Nanobody recognition of a double-stranded RNA-binding domain

A surface that mixes hydrocarbon with polar rings and charges poses a double problem: a partner must cover the nonpolar groups closely while compensating any polar group it takes out of water. The DRBM domain of bovine interferon-inducible double-stranded RNA-dependent protein kinase activator A presents such a site. Leucines and phenylalanines, mostly on helices, lie beside histidines, glutamates and a loop tryptophan.

Target sequence: NPIGSLQELAIHHGWRLPEYTLSQEGGPAHKREYTTICRLESFMETGKGASKKQAKRNAAEKFLAKFSN

Starting nanobody (VHH): QLQLQESGPGLVKPSETLSLTCTVSGGSIRSLFYYWGWIRQPPGKGLEWIGHILFNGRAKYNPSLENRVTISVDTSKNQFSLKLSSVTAADTAVYYCARLYYKNLEIQHRGQGTLVTVSS

Here is the predicted structure of the unmutated complex.
């Protein structure tokens, strides 16, 4: 659950909770694509998915991967 | 493979500033899951935590040293550093840089250590 994991990370560091904003949606009906921006502090990542929920999860997952080294 | 390497002078005169740099290779300093820390071992004593920093610049320090210590990070060079001012012979120690797990400060990786001697 990357959304939950990112929230726990933010709480640990004493930050505000991550914010998610739908930035784009489009494509043909059988291939809808949503793009969501995940922002936490001064950092951000985007995720794409076939639903708004999936794009949000993918943004959170990408965010965690970027800063997990 | 992640590696941490300390660099800096091995001899520092009393009252001057001890300055060390840790170069991180094989991984990125830009992590939200790890702190970048300095620890030391004075002769005849155990390990002493000096402080640690998150890559965004937020640092925490051992209260016994906080008046004299600064830890900083340079993400563009993948490095973090230690400055300890007004040194005395009591600051002679092996200094290590380390990657610490953010939840419990457990040492995940540590450099080989560098001896810094404070002597006239």
């Amino acid at each position: 659950n990357p959304i939950g994991s990112l929230q726990e990370l933010a709480i640990h560091h004493g930050w505000r909770l991550p914010e998610y904003t739908l930035s784009q949606e489009g494509g043909p009906a059988h291939k809808r694509e949503y793009t969501t921006i995940c922002r936490l502090e001064s950092f951000m990542e985007t995720g794409k998915g076939a639903s708004k929920k999936q794009a949000k999860r993918n943004a959170a997952e990408k965010f965690l991967a970027k800063f997990s080294n | 493979q992640l590696q941490l390497q300390e660099s800096g002078p091995g001899l520092v005169k009393p009252s001057e500033t001890l300055s060390l740099t840790c170069t991180v290779s094989g991984g990125s300093i830009r992590s939200l899951f790890y702190y970048w820390g300095w620890i030391r071992q004075p002769p005849g004593k155990g390990l002493e935590w000096i402080g640690h920093i998150l890559f965004n610049g937020r640092a925490k320090y051992n209260p016994s040293l906080e008046n004299r210590v600064t830890i900083s990070v340079d993400t563009s060079k993948n490095q973090f550093s230690l400055k300890l001012s007004s040194v005395t012979a009591a600051d002679t120690a092996v200094y290590y840089c380390a990657r610490l797990y953010y939840k419990n400060l457990e040492i995940q990786h540590r450099g080989q250590g560098t001896l810094v001697t404070v002597s006239s």

Residues are numbered sequentially along each chain, not by an antibody convention. All structures and outcomes here are computed, with each verdict resting on the score of a predicted interface and not on an experiment.

At the outset, the binder's CDR1 lies against target Leu9, His13, Trp15 and the region around Phe67. CDR2 meets target His13, Trp15, Phe43 and Phe67, while CDR3 reaches Leu9 and His12. Each variant is made from and compared with the reference, the best design so far, and substitutions always refer to the binder.

(1) Ser31Asn+Asn56Asp is superior to the starting design by the score and becomes the reference. In CDR1, Ser31 hydrogen-bonds to the backbone of target Phe67 and Asn69, whereas Asn31 rests against Ser68. In CDR2, position 56 trades a glancing contact with target Trp15 for packing against Phe43. Binder Leu32 also reaches that phenylalanine, and binder Tyr35 gains a hydrogen bond to target His13, although binder Tyr102 loses its backbone bond to target His12. The interface appears to resettle, and neither substitution can be credited alone.

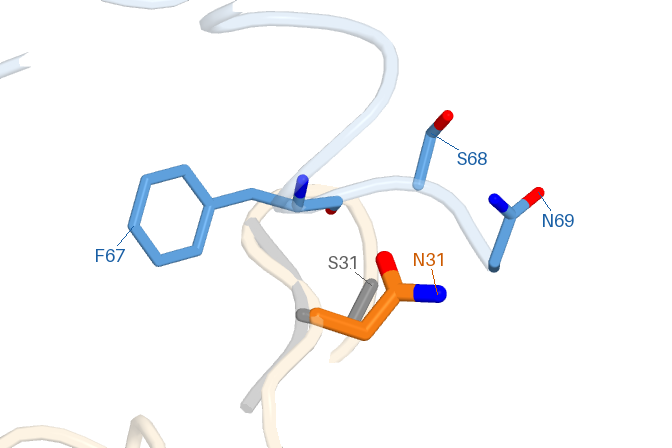
Ser31Asn beside target Phe67, Ser68 and Asn69, with the old side chain gray, the new one orange and target residues blue. Dashes in these pictures mark polar contacts in a single prediction; some don't hold up in repeat predictions, and the text doesn't count them.

(2) Leu32Phe is inferior by the score. Either side chain at this CDR1 position contacts target Leu9, Trp15, Phe43, Phe63 and Phe67, with the same backbone hydrogen bonds. The neighbouring binder Phe33, however, loses target Phe67, suggesting that the larger ring crowds a hydrophobic patch that leucine already fills.

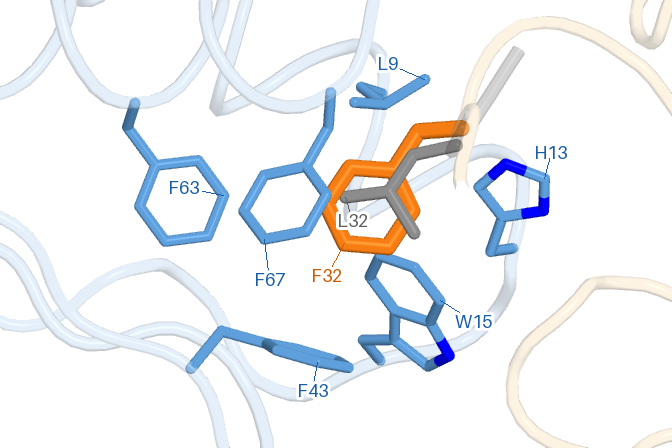
Leu32Phe among target Leu9, His13, Trp15, Phe43, Phe63 and Phe67.

(3) Arg30Thr+Phe33Leu, both in CDR1, scores as inferior to the reference. Arg30 grazes target Lys66 and Phe67, while threonine makes no lasting contact. Phe33 covers target Leu9, Phe67 and Ser68, of which leucine retains only Ser68. Reduced nonpolar coverage is a plausible cause, though the two effects are not separated.

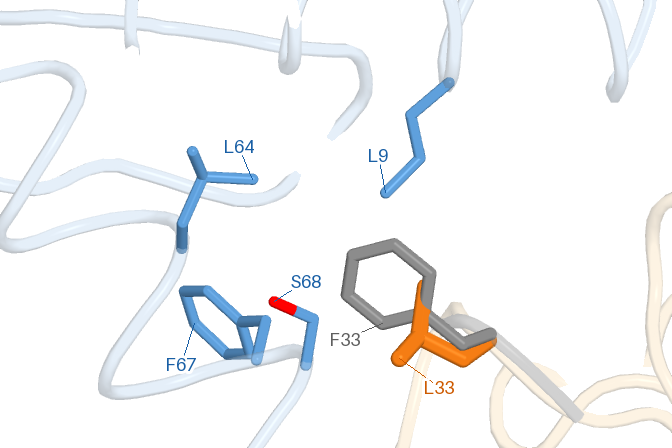
Phe33Leu with target Leu9, Leu64, Phe67 and Ser68.

(4) Arg30Phe is far inferior by the score. The binder can no longer be placed reliably on the target, so no new contacts can be described. Arginine only brushes target Lys66 and Phe67, and these marginal contacts do not explain so large a penalty.

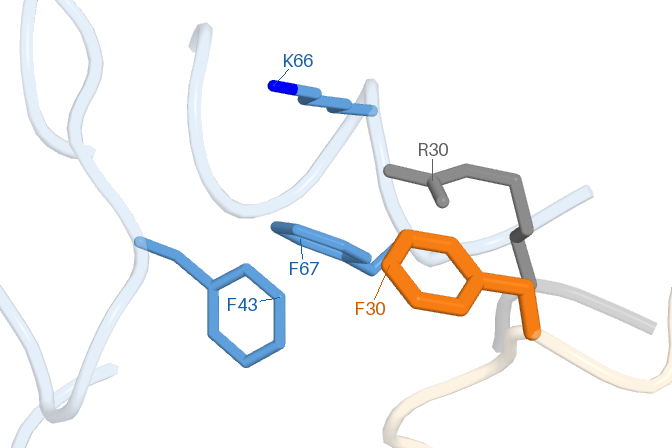
Arg30Phe near target Phe43, Lys66 and Phe67.

(5) With Tyr35Glu, the design is greatly inferior by the score. Tyr35 of CDR1 both lies against target His13 and hydrogen-bonds to it, whereas the variant yields no dependable model of the complex. Glutamate can accept hydrogen bonds, but it probably lacks the reach and flat surface needed here, and its charge is costly to bury.

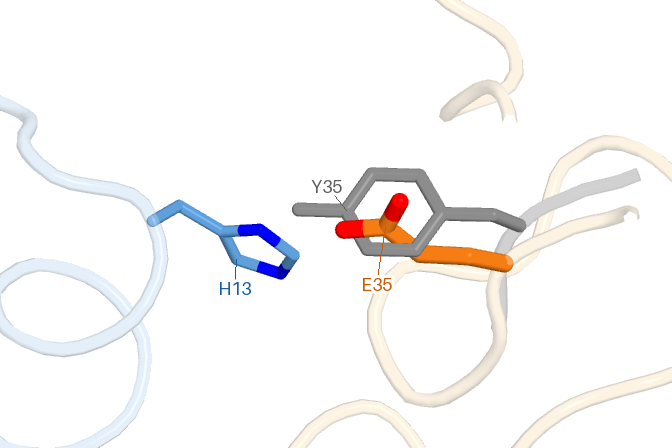
Tyr35Glu next to target His13.

(6) The score rates Leu32Ala+Lys103Leu inferior. Alanine keeps target Leu9 and Trp15 but gives up packing against Phe43, Phe63 and Phe67, along with the backbone bond to Phe67. In CDR3, Lys103 forms a salt bridge with target Glu8 and leans on His12, while leucine merely skims His12. New hydrogen bonds from binder Arg30 and Asn31 evidently do not compensate. Lost packing, lost charge pairing or both may be responsible.

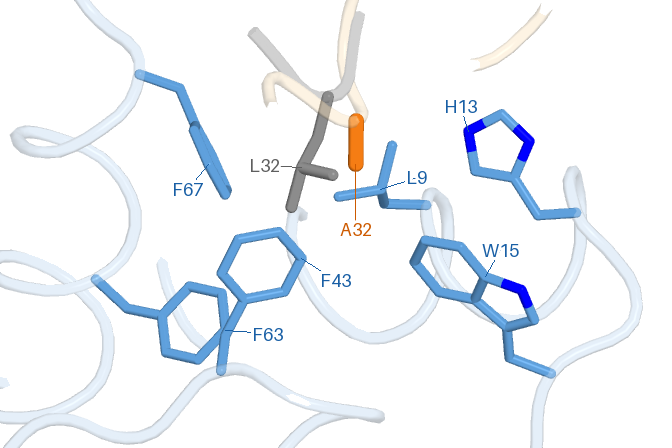
Leu32Ala among target Leu9, His13, Trp15, Phe43, Phe63 and Phe67.

(7) Phe33Trp proves superior by the score and is carried forward. Tryptophan keeps target Leu9 and Ser68, exchanges Phe67 for Leu64, and adds a hydrogen bond to Ser68. An indole offers both a broad nonpolar face and an NH donor, which probably suits this junction of leucines and serine. Elsewhere, binder Asp56 gains a hydrogen bond to target Trp15, and binder Phe55 settles against the same residue.

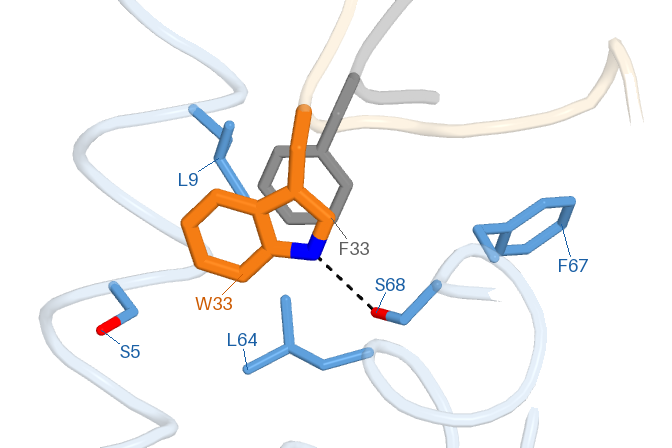
Phe33Trp with target Ser5, Leu9, Leu64, Phe67 and Ser68.

(8) Ile29Val+Arg58Pro scores as far inferior to the new reference. Position 29 in CDR1 has no persistent target contact with either residue. Arg58 in CDR2 forms a salt bridge with target Glu41 and a hydrogen bond to the Gly14 backbone; proline makes neither, and binder Phe55 and Asp56 lose hold of target Trp15. Proline may also distort the loop, although an internal effect of Val29 cannot be excluded.

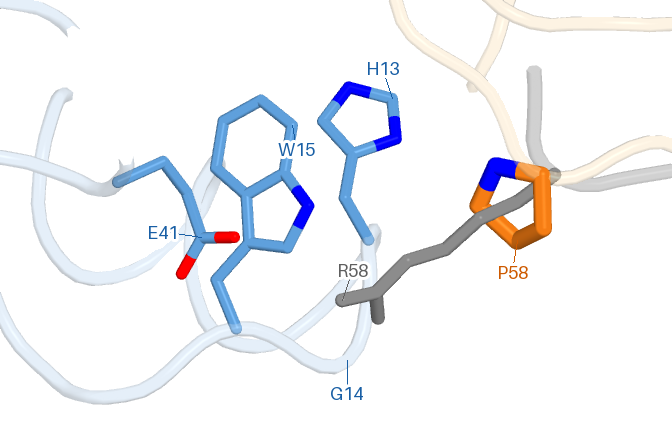
Arg58Pro beside target His13, Gly14, Trp15 and Glu41.

(9) Leu54His is inferior by a wide margin in the score. Histidine at this CDR2 position touches target His13 and Trp15 just as leucine does, but the salt bridge from binder Arg58 to target Glu41 disappears. A flat, polar ring may fit these target rings less well than leucine and unsettle the rest of the loop.

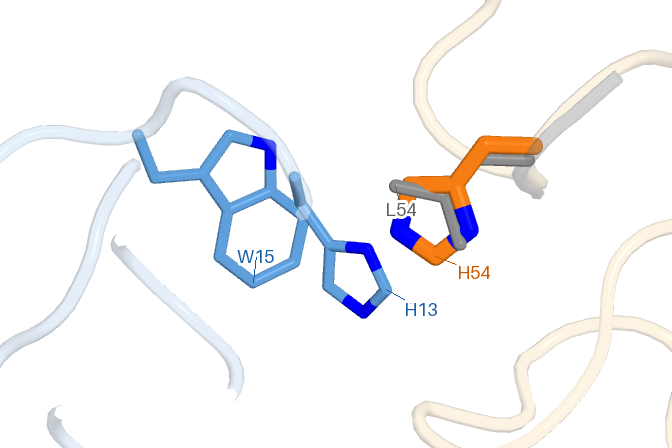
Leu54His against target His13 and Trp15.

(10) Trp33Tyr gives a variant inferior by the score. Tyrosine preserves packing with target Leu9 and Ser68 but loses Leu64 and the hydrogen bond to Ser68. An aromatic donor as such seems insufficient: the size of the ring and the position of the donor probably matter too.

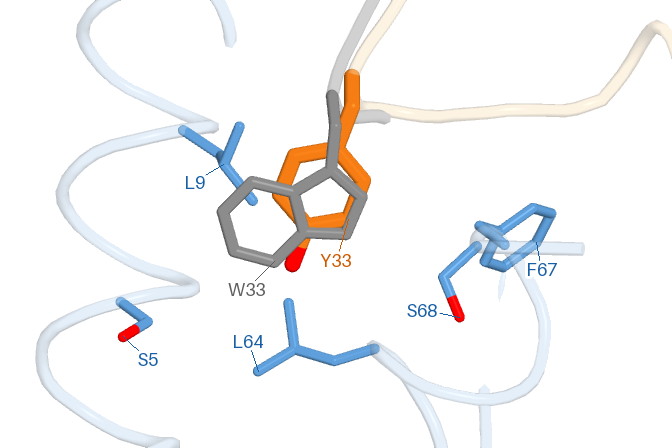
Trp33Tyr with target Ser5, Leu9, Leu64, Phe67 and Ser68.

(11) Arg30Ser+Asn31Ser is far inferior by the score. In the reference, Arg30 rests on target Phe67 and Asn31 on target Ser68; the serines make only faint contact around Phe67 and Asn69. Hydrogen bonds from binder Trp33 to target Ser68, and between the backbones of binder Ser28 and target Asn69, also vanish. The longer side chains may help seat CDR1, but their individual shares are unknown.

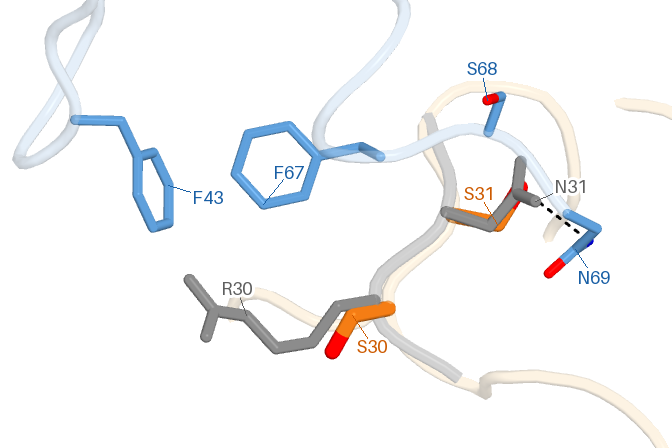
Arg30Ser+Asn31Ser near target Phe43, Phe67, Ser68 and Asn69.

(12) Leu32Ile is superior by the score and enters the reference. Isoleucine keeps the packing with target Leu9, Trp15, Phe63 and Phe67, as well as the backbone hydrogen bonds to His13 and Phe67. Binder Arg30 loses its packing against target Phe67, and binder Arg58 its bond to target Gly14. The contacts do not explain the gain; branching nearer the backbone may improve the fit or steady the loop.

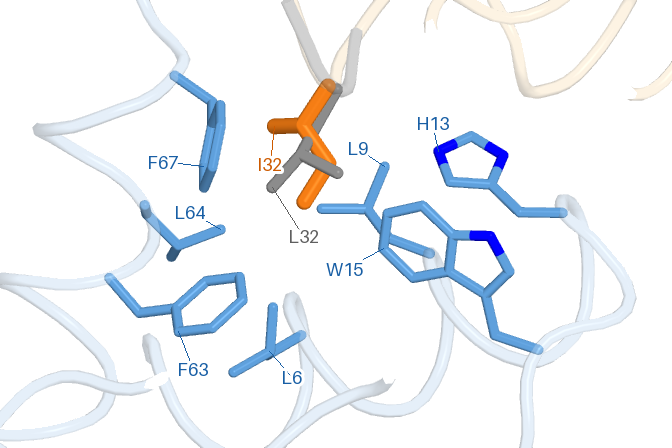
Leu32Ile among target Leu6, Leu9, His13, Trp15, Phe63, Leu64 and Phe67.

(13) Tyr35Phe+Phe55Leu is greatly inferior by the score. Phe35 still lies against target His13 but, lacking the hydroxyl, forfeits hydrogen bonds to His13 and the His12 backbone. In CDR2, Leu55 retains the contacts of phenylalanine with target Trp15, Phe43 and Phe67, yet binder Leu54 and Arg58 slip off target Trp15 and the salt bridge to Glu41 breaks. Both the missing hydroxyl and a shifted CDR2 could contribute.

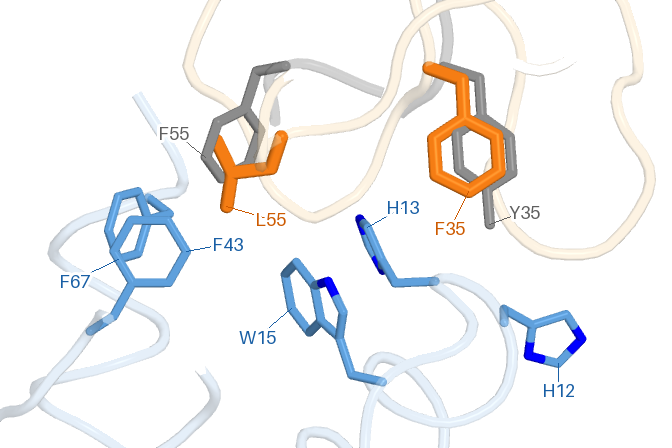
Tyr35Phe+Phe55Leu with target His12, His13, Trp15, Phe43 and Phe67.

(14) Trp33Phe, a return to the starting residue, scores as far inferior. Contacts with target Leu9 and Ser68 persist, while Leu64 packing and the Ser68 hydrogen bond are lost. Tyrosine loses the same interactions, which strengthens the inference that they underlie the advantage of tryptophan.

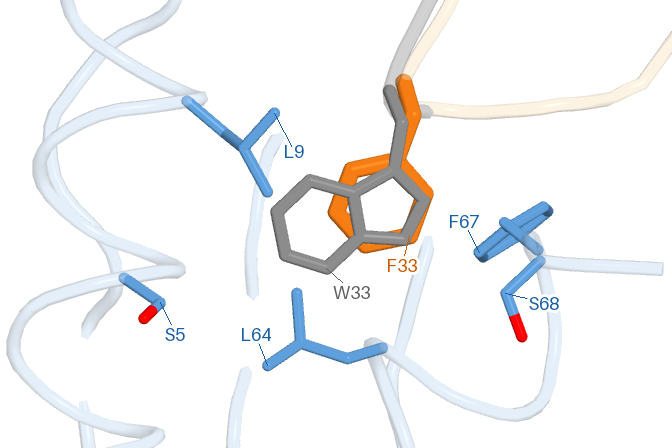
Trp33Phe with target Ser5, Leu9, Leu64, Phe67 and Ser68.

(15) For Tyr102Leu+Lys103Tyr, the score is far inferior. In the reference CDR3, Tyr102 spans target Leu9, His12 and His13 and hydrogen-bonds to Glu8, with which binder Lys103 forms a salt bridge. The variant has no trustworthy predicted arrangement. Removing the phenol at 102 and the charge at 103 plausibly releases this target helix, but neither change is isolated.

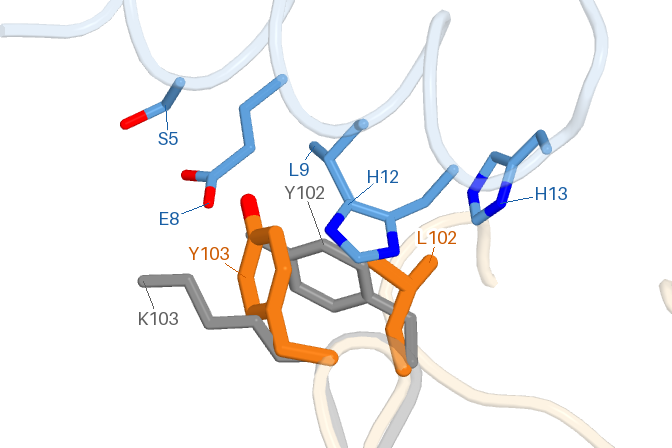
Tyr102Leu+Lys103Tyr, laid onto the earlier design's pose, with target Ser5, Glu8, Leu9, His12 and His13.

(16) Ser28Arg is about level by the score, so the reference keeps serine. At this CDR1 position, a backbone-to-backbone hydrogen bond with target Asn69 gives way to packing against the same residue, and binder Arg30 regains target Phe67. These exchanges at the edge of the site appear to balance.

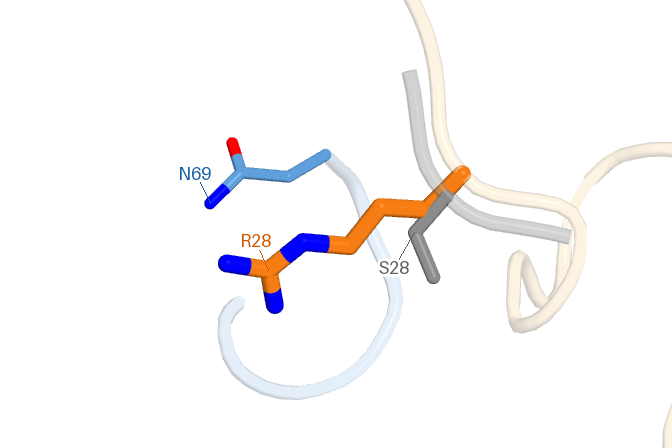
Ser28Arg beside target Asn69.

(17) Tyr35Ala+Tyr102Leu is inferior by a large margin in the score. Between them, the tyrosines cover target Leu9, His12 and His13 and hydrogen-bond to Glu8, His13 and the His12 backbone. Without them, no reliable complex emerges. This agrees with a need for polar aromatic groups along that helix, without showing which tyrosine matters more.

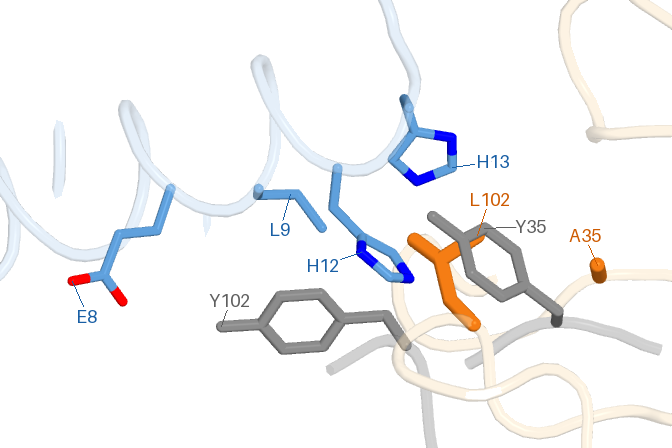
Tyr35Ala+Tyr102Leu with target Glu8, Leu9, His12 and His13.

(18) Leu54Val is far inferior by the score. Valine contacts target His13 and Trp15 as leucine does, so the contacts alone offer no explanation. Since histidine also fares poorly, the position may require the reach and shape of leucine as well as its nonpolar character.

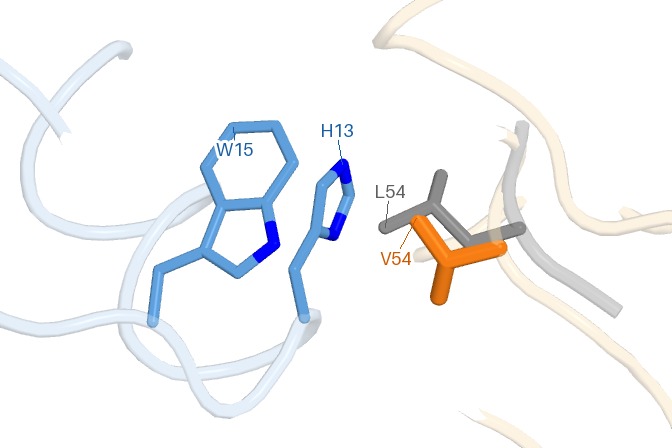
Leu54Val against target His13 and Trp15.

The best design overall is variant 12, which carries Ser31Asn+Leu32Ile+Phe33Trp+Asn56Asp. It is far superior to the starting nanobody by the score, and its interface is predicted with moderate confidence.

Final sequence: QLQLQESGPGLVKPSETLSLTCTVSGGSIRNIWYYWGWIRQPPGKGLEWIGHILFDGRAKYNPSLENRVTISVDTSKNQFSLKLSSVTAADTAVYYCARLYYKNLEIQHRGQGTLVTVSS

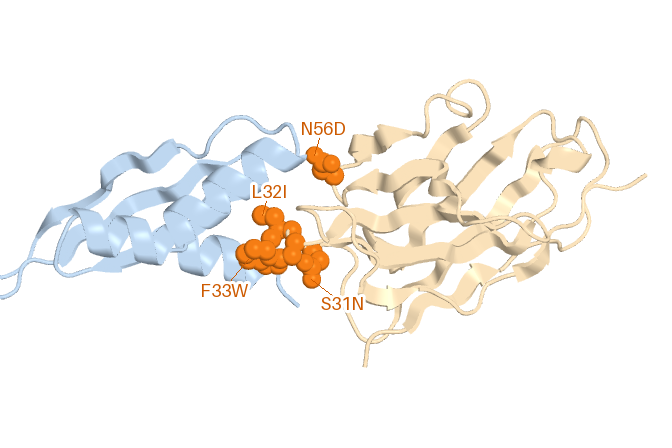
The whole final complex, with the target pale blue, the binder pale orange and side chains that differ from the start as orange spheres.

Against this target, the predictions favor a closely fitted nonpolar centre supplied by CDR1. At binder position 32, facing target Leu9, Trp15, Phe63 and Phe67, isoleucine is preferred to leucine, and leucine to phenylalanine. At position 33, tryptophan surpasses phenylalanine and tyrosine, probably because it reaches target Leu64 while hydrogen-bonding to Ser68. In CDR2, Leu54 is preferred against target His13 and Trp15.

Around this centre, the favored design sets binder Tyr35 and Tyr102 against the target histidines, and binder Phe55 and Asp56 against target Trp15. Binder Arg58 and Lys103 pair with target Glu41 and Glu8, respectively, and binder Asn31 bonds to the backbone of target Asn69. Support for these assignments comes mostly from paired substitutions and is therefore less specific. Binder position 28 tolerates arginine.

The predictions disfavor phenylalanine at binder position 30, histidine or valine at 54, and combinations that shorten the side chains at 30 to 33, replace the interfacial tyrosines or remove the positive charges facing the glutamates. Touching the same target residues is no guarantee of equal predicted binding: at this site, the branching and length of a side chain appear to count alongside its chemical class.